Fitting a minibinder to a greasy and charged face of XerD

A protein surface that mixes hydrocarbon with charge poses an awkward problem. Nonpolar side chains gain from being covered, but polar groups give up water when buried and need partners in return. The site here, on the integrase/recombinase XerD from Nitrosomonadaceae, set leucine, valine and proline alongside histidines and arginines. A 63-residue minibinder faced it with two helices.

Target sequence: MKRNRCLTNEEEAKLRRVMRRRGDLMGRRDYGWLRLLLTTGMRLAEFSMLTIGDARASFVTGRLFIPKELRKREACDLAVYAKGEALDALRDLVGVCGEMADMSVARLPDSHPLVLSRNGKAMSPRAYQQRMKEIAREAGIDPAISPHWLRHTFAVTFLEASEGSPQAALLRLKNLLGHTSIASCMEYLSMSRGDVGTEIERIFPSRRRMRAPALRKAYEARIGV

Starting binder: MSKKIWIKLFIKGLLKFLDAEARSDDDGGSTHKTSDKRFEKFVKSVYKQMDKLPKKKKKKKLS

Computed backbone of the complex, before any changes:
Amino acid sequence: MKRNRCLTNEEEAKLRRVMRRRGDLMGRRDYGWLRLLLTTGMRLAEFSMLTIGDARASFVTGRLFIPKELRKREACDLAVYAKGEALDALRDLVGVCGEMADMSVARLPDSHPLVLSRNGKAMSPRAYQQRMKEIAREAGIDPAISPHWLRHTFAVTFLEASEGSPQAALLRLKNLLGHTSIASCMEYLSMSRGDVGTEIERIFPSRRRMRAPALRKAYEARIGV
Amino acid sequence: MSKKIWIKLFIKGLLKFLDAEARSDDDGGSTHKTSDKRFEKFVKSVYKQMDKLPKKKKKKKLS
């Protein structure tokens, strides 16, 4: 039985290259959830429960939130950051949902799945695994790939790029991975305090290229001209 | 980071932990409590090892 691992930099680049080139609706959907898993590290079972309502809330709060009552036997809520590339991916996924429904995204019900299969139902964990295998064949990478590799890749990328003491970074990662902690571990993390959201945005920046006119317009809006 | 070697060793352990988690999830899962206990012990062990690493001495101010 093959061991799950993280993607190499070359494998991730191949995967992103293949998926970025797809302009079709299903290709854009798949690049969206691929990027979102790579930048949030969510477990697939929990990720598959996300809705348009969760995404909309995250645009206000900066967080994707799953209450503990919806998590399989977890003691604590999950809250990951909808910032940087994760935010880009969320916006793309919501847009795909609007196109699939042929309606304004504002009219989608909160209960609408964030990632929809072609048959109109939420993509299942098995469907994600099947799509990962298809994407791996297209990209010419290890066919043993699974969505778990995306979570592993997130964890390694975060830990390697995290600033400050390695022990503090590991504790922050524990929370980002959704592991409930003994109160003593959470107490130490809260005493250290850091803006994890800013760290996530630094480590996983938006990959969208802004054109020069868009950059000038954004600058002018920030300074009130 | 000045401690890159230590982080690489910790990443190796982290990946083993995540692989065990993934296999448990695929098998229909035991409770997360056993996995959380292992993660907590792993974190505490790393914490203790990090506390034992050499610290850079501050330069004394000479006056």

All structures and effects on binding were computed by a model, not measured. Each mutant was made from the baseline, the best design up to that point, and ranked against it.

The first mutant, I7L with F39L, ranked about level with the start, which stayed the baseline. In the binder's first helix, position 7 traded the target's Pro166 for Leu159 and Glu160. In the second helix, Leu39 kept phenylalanine's contact with target Lys174 and added His179. Both positions seemed to tolerate another nonpolar shape.

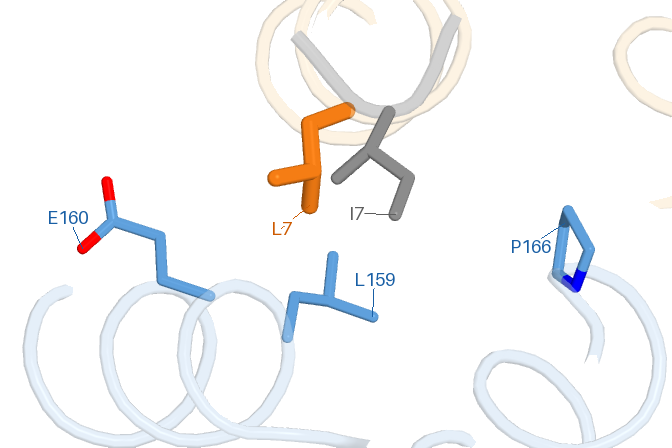
The I7L swap near target Leu159, Glu160 and Pro166, with the old side chain gray, the new one orange and target residues blue. These views use one predicted model apiece and draw its polar contacts as dashes; a bond that most other predictions lack is treated as absent in the text.

S35N and K44F, both in the second helix, also left the ranking essentially unchanged and were set aside. Ser35 had grazed target His179, and asparagine only brushed that residue and Arg43. Position 44 made no lasting contact as either lysine or phenylalanine.

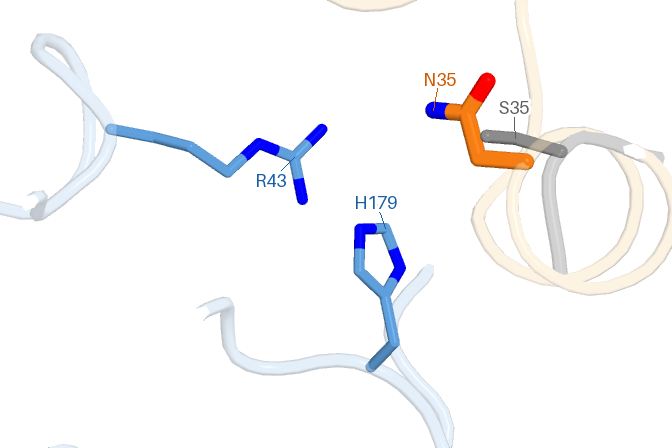
S35N beside target Arg43 and His179.

Pairing L18I with D26E ranked far lower, and the model could not place the binder reliably. In the first helix, Leu18 had rested on target His152 and hydrogen-bonded to it through the backbone, while Asp26 had bonded to target His148. Isoleucine branches closer to the backbone and glutamate reaches farther, so either might have spoiled a close fit.

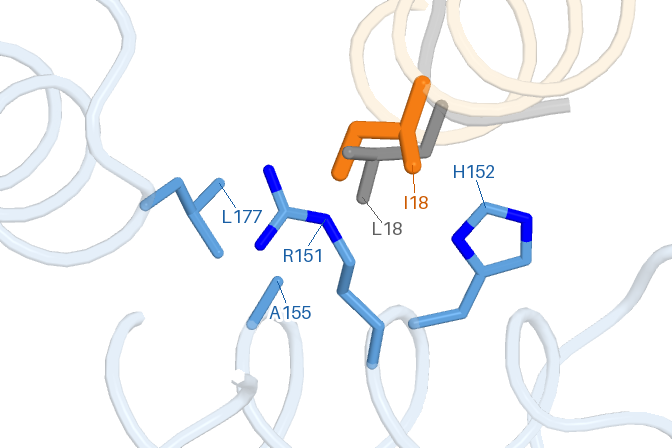
L18I among target Arg151, His152, Ala155 and Leu177.

D19E with S30Y ranked higher and became the baseline. Glu19 still lay against target Asn4, though without aspartate's hydrogen bonds or its contact with Arg3. In the binder's loop, where Ser30 had held no steady contact, tyrosine packed against target Arg43 and His179, and its backbone bonded to Lys72. The ring's new contacts are a plausible source of the gain, but the swaps were not separated.

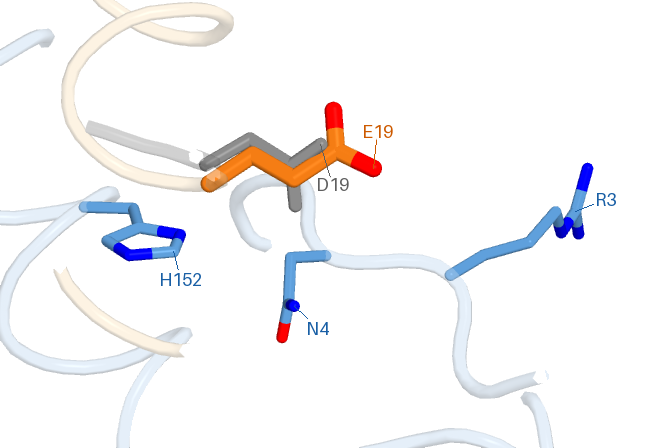
D19E with target Arg3, Asn4 and His152.

The mutant carrying D26Y and E40R fell far lower, with no trustworthy docking. Binder Asp26 had bonded to target His148, and Glu40 in the second helix had formed a salt bridge with target Lys174. A bulky ring could have crowded the histidine, while arginine would have faced a like charge.

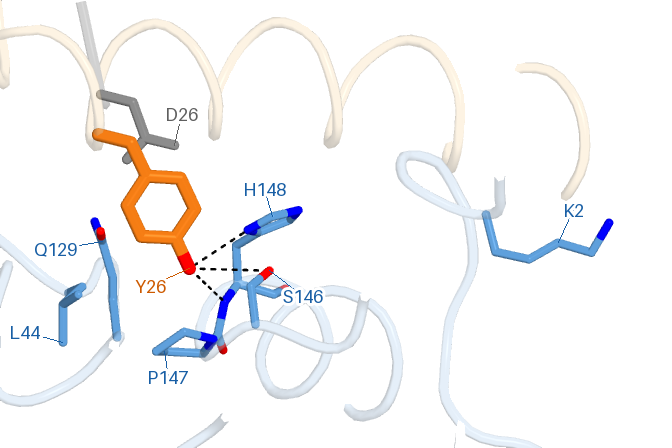
D26Y amid target Lys2, Leu44, Gln129, Ser146, Pro147 and His148.

I11W plus D25Y likewise ranked far lower and left the binder's position uncertain. Ile11 had packed against target Val156 and Glu160, and Asp25 had paired with target Arg43. Tryptophan may have been too large for its slot, and tyrosine had no charge to offer the arginine.

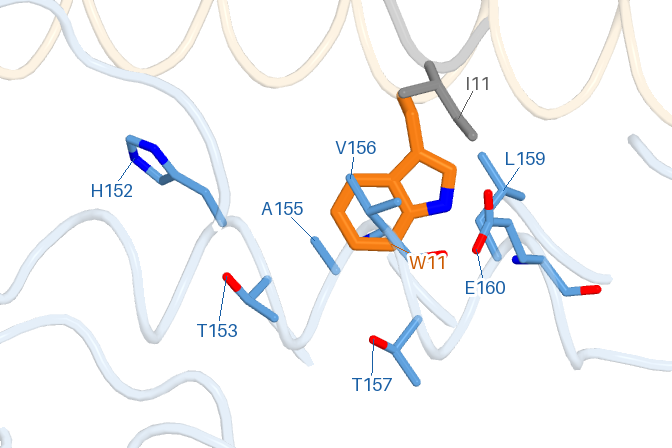
I11W overlaid on the earlier design's pose, with target His152, Thr153, Ala155, Val156, Thr157, Leu159 and Glu160.

Combining W6F, V46I and M50A gave a far lower rank and no dependable pose. Binder Trp6 had covered target Pro166, Met50 had grazed it, and Val46 had no steady partner in that baseline. Shrinking the side chains around the proline may have mattered, but such sparse contacts hardly explain so large a drop.

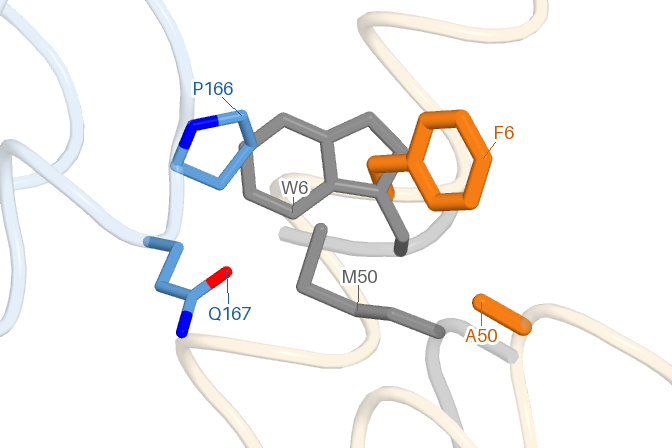
W6F and M50A near target Pro166 and Gln167.

F17Y, L18F and A22I together ranked far lower, again without a credible complex. These first-helix positions had met the target's histidines: Phe17 lay on His179, Leu18 on His152 and Ala22 on His148. Every swap added bulk, so crowding is a reasonable guess, though no single one can be blamed.

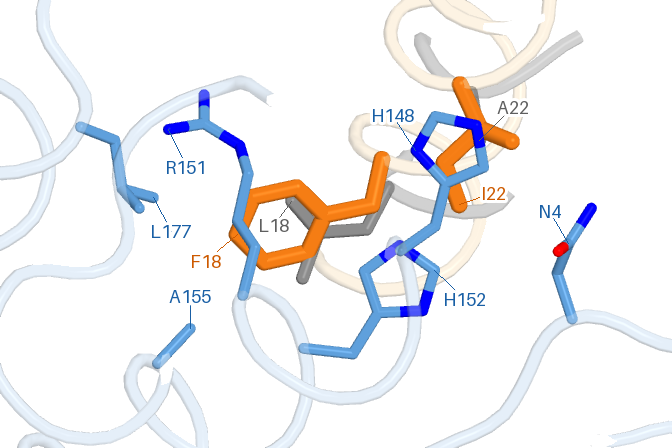
L18F and A22I laid onto the earlier design's pose, with target Asn4, His148, Arg151, His152, Ala155 and Leu177.

F10L with D25E ranked higher, and both swaps were carried forward. Binder Phe10 had only skimmed target Pro166, whereas leucine settled against Leu159 and Leu170, suggesting a better fit to this aliphatic patch. The longer Glu25 kept the salt bridge to target Arg43 and also reached His148. Elsewhere, binder Glu19 gained hydrogen bonds to target Asn4, though Leu18 lost its backbone bond to His152.

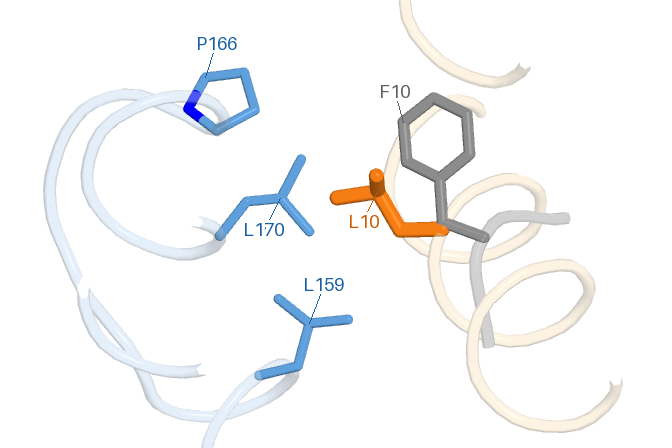
F10L against target Leu159, Pro166 and Leu170.

With E21K and D26P, the design ranked far lower and could not be docked with confidence. Binder Glu21 had formed a salt bridge with target Arg151 and a hydrogen bond with His179, so lysine probably brought repulsion. Proline could not supply Asp26's bond to target His148 and may also have distorted the helix.

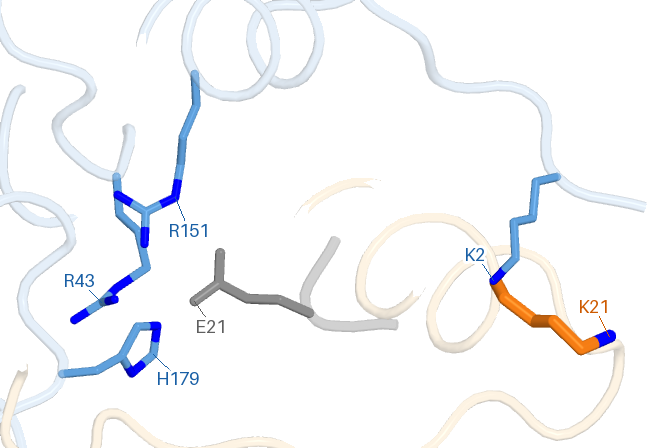
E21K superimposed on the earlier design's pose, near target Lys2, Arg43, Arg151 and His179.

A mutant with F17Y, A22D and D36L ranked lower. Tyr17 added a hydrogen bond to target His179, and Asp22 bonded to target Asn4, His148 and His152 where alanine had simply touched His148. However, Leu36 gave up aspartate's bond to His179 and lay against target Thr180 and Ser181, while binder Glu19 shifted toward target Arg3. The new bonds apparently did not cover the losses.

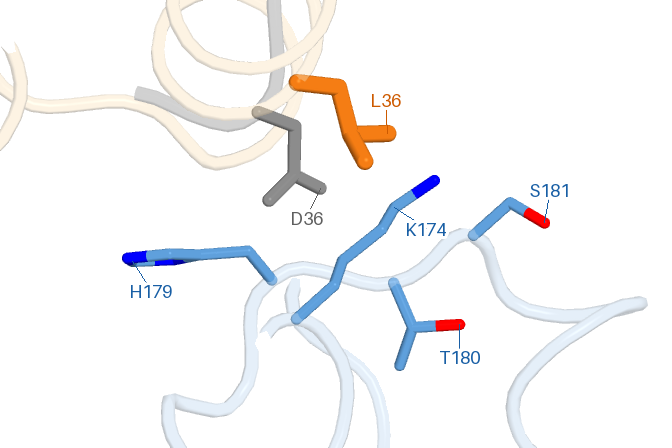
D36L beside target Lys174, His179, Thr180 and Ser181.

L10Q and Y30S sent the design far lower. Leu10 had packed on target Leu159 and Leu170, but polar glutamine only brushed Leu159. Ser30 made a backbone bond to target Arg73 and lost tyrosine's packing on Arg43. The result fit the idea that these positions benefit from nonpolar surface, without showing which mattered more.

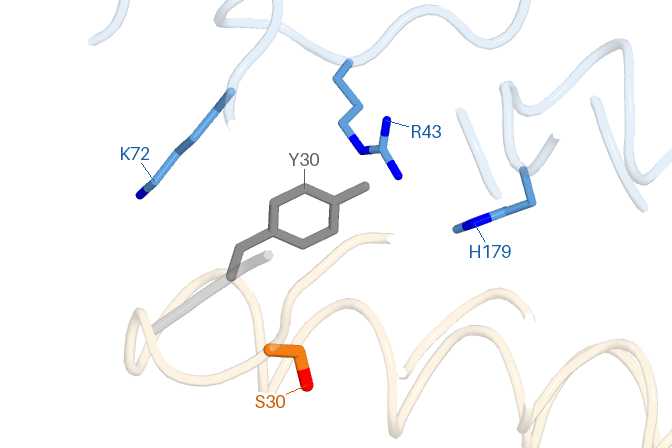
Y30S near target Arg43, Lys72 and His179.

On its own, A22D ranked lower. Aspartate again bonded to target Asn4, His148 and His152, but binder Glu19 lost its hold on Asn4. The neighboring acids may have competed for that partner, and burying a carboxylate costs hydration. Extra hydrogen bonds did not guarantee stronger predicted binding.

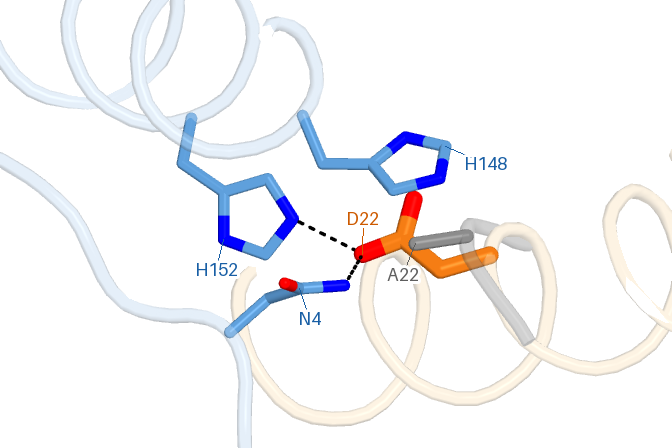
A22D among target Asn4, His148 and His152.

The single swap E19P ranked far lower, leaving no reliable placement. Glu19 had bonded to both the side chain and backbone of target Asn4. Proline cannot make those bonds, and since it lacks a backbone NH, it probably also disrupted the helix that carried so much of the interface.

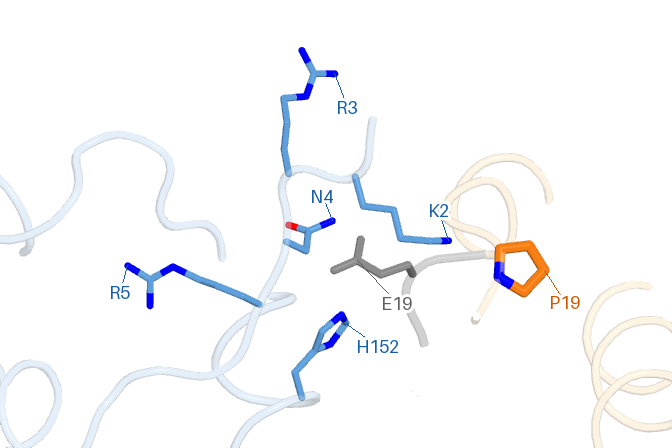
E19P placed on the earlier design's pose, with target Lys2, Arg3, Asn4, Arg5 and His152.

L14V, A22D and Y47L together ranked higher, and all joined the baseline. Val14 kept leucine's contact with target Leu173 but let go of Ala155 and Val156. Asp22 made the same bonds as before, and Leu47 held target Gln167 while adding Tyr188. Binder Lys3 also gained bonds to the target backbone at Ser162 and Gly164. Since A22D alone had ranked lower, the gain presumably depended on one or both smaller side chains, perhaps by letting the helices settle differently.

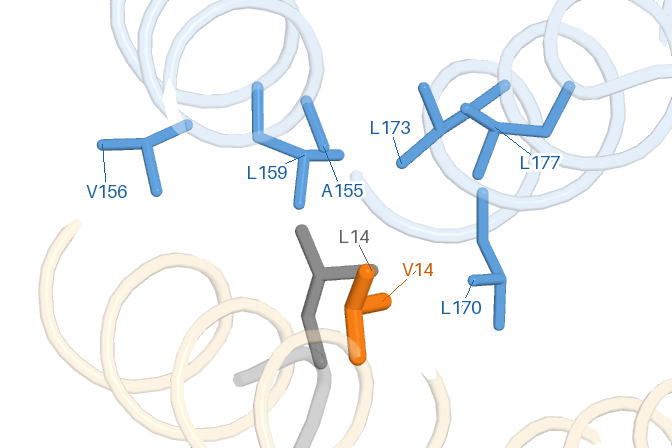
L14V with target Ala155, Val156, Leu159, Leu170, Leu173 and Leu177.

V46A ranked higher by itself and was kept. Valine had packed against target Leu170, which alanine scarcely reached. Meanwhile, binder Lys3 gained a bond to the backbone of target Glu163, and binder His32 met target His179. Alanine favors helices and takes less room, either of which could have helped, as the local contact did not explain the gain.

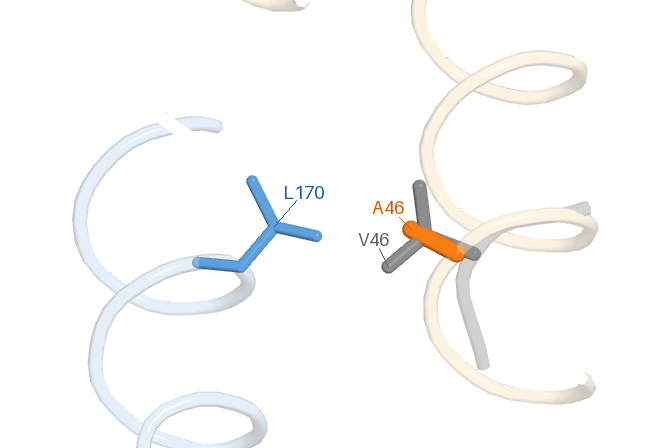
V46A next to target Leu170.

E21D, D22E and T34G produced a far lower rank. The shorter Asp21 paired with target Arg43 and lost glutamate's links to Arg151 and His179. Glu22 kept aspartate's partners, though binder Asp26 lost its bond to target His148. Position 34 had no steady contact either way, but glycine may have loosened the second helix. Keeping the charges was not enough in this combination.

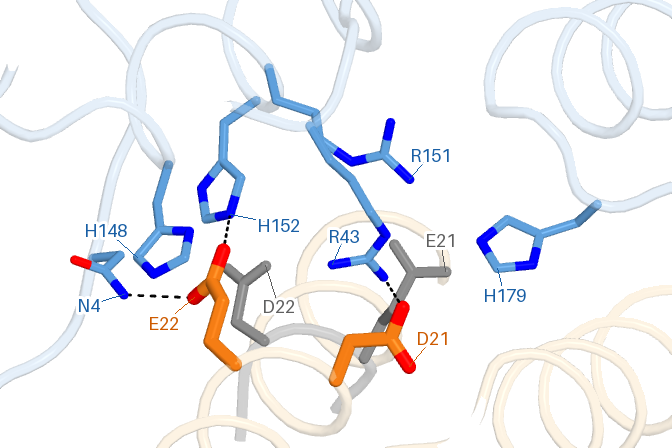
D22E and E21D with target Asn4, Arg43, His148, Arg151, His152 and His179.

The best design overall was the V46A mutant, carrying F10L, L14V, D19E, A22D, D25E, S30Y, V46A and Y47L. It ranked far higher than the start, and its interface was predicted with confidence.

Final binder: MSKKIWIKLLIKGVLKFLEAEDRSEDDGGYTHKTSDKRFEKFVKSALKQMDKLPKKKKKKKLS

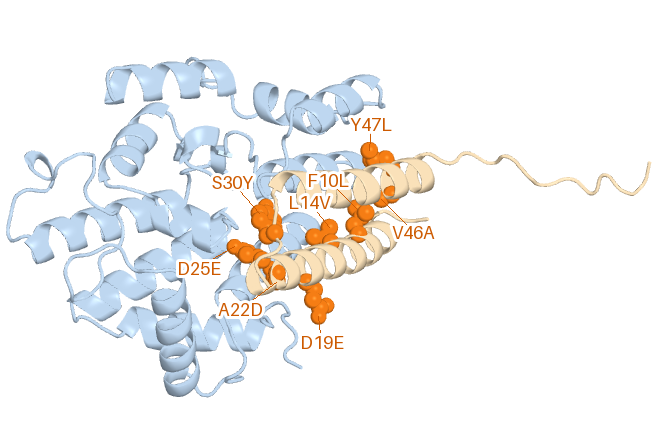
The whole final complex, with the target pale blue, the binder pale orange and side chains that differ from the start as orange spheres.

On the target's nonpolar stretch, from Val156 to Leu173, the predictions favored modest aliphatic side chains: binder Leu10, Ile11, Val14 and Leu47, with a small Ala46. Binder Trp6 and Met50 covered target Pro166, and Lys3 bonded to the adjacent target backbone. Binder Phe17 and Leu18 lay on target His179 and His152, and the loop's Tyr30 rested on target Arg43.

On the polar side, the predictions favored well-placed acids: binder Glu21 for target Arg151 and His179, Glu25 for Arg43, Asp26 for His148, Asp36 for His179 and Glu19 near Arg3. Binder Asp22 appeared in a higher-ranking design only alongside other swaps.

The clearest thing to avoid was proline at binder position 19. Mutants with extra bulk at 11 or 18, a polar residue at 10, reversed charge at 21 or 40, or any tested replacement of Asp26 also ranked far lower, although each of those swaps came with others.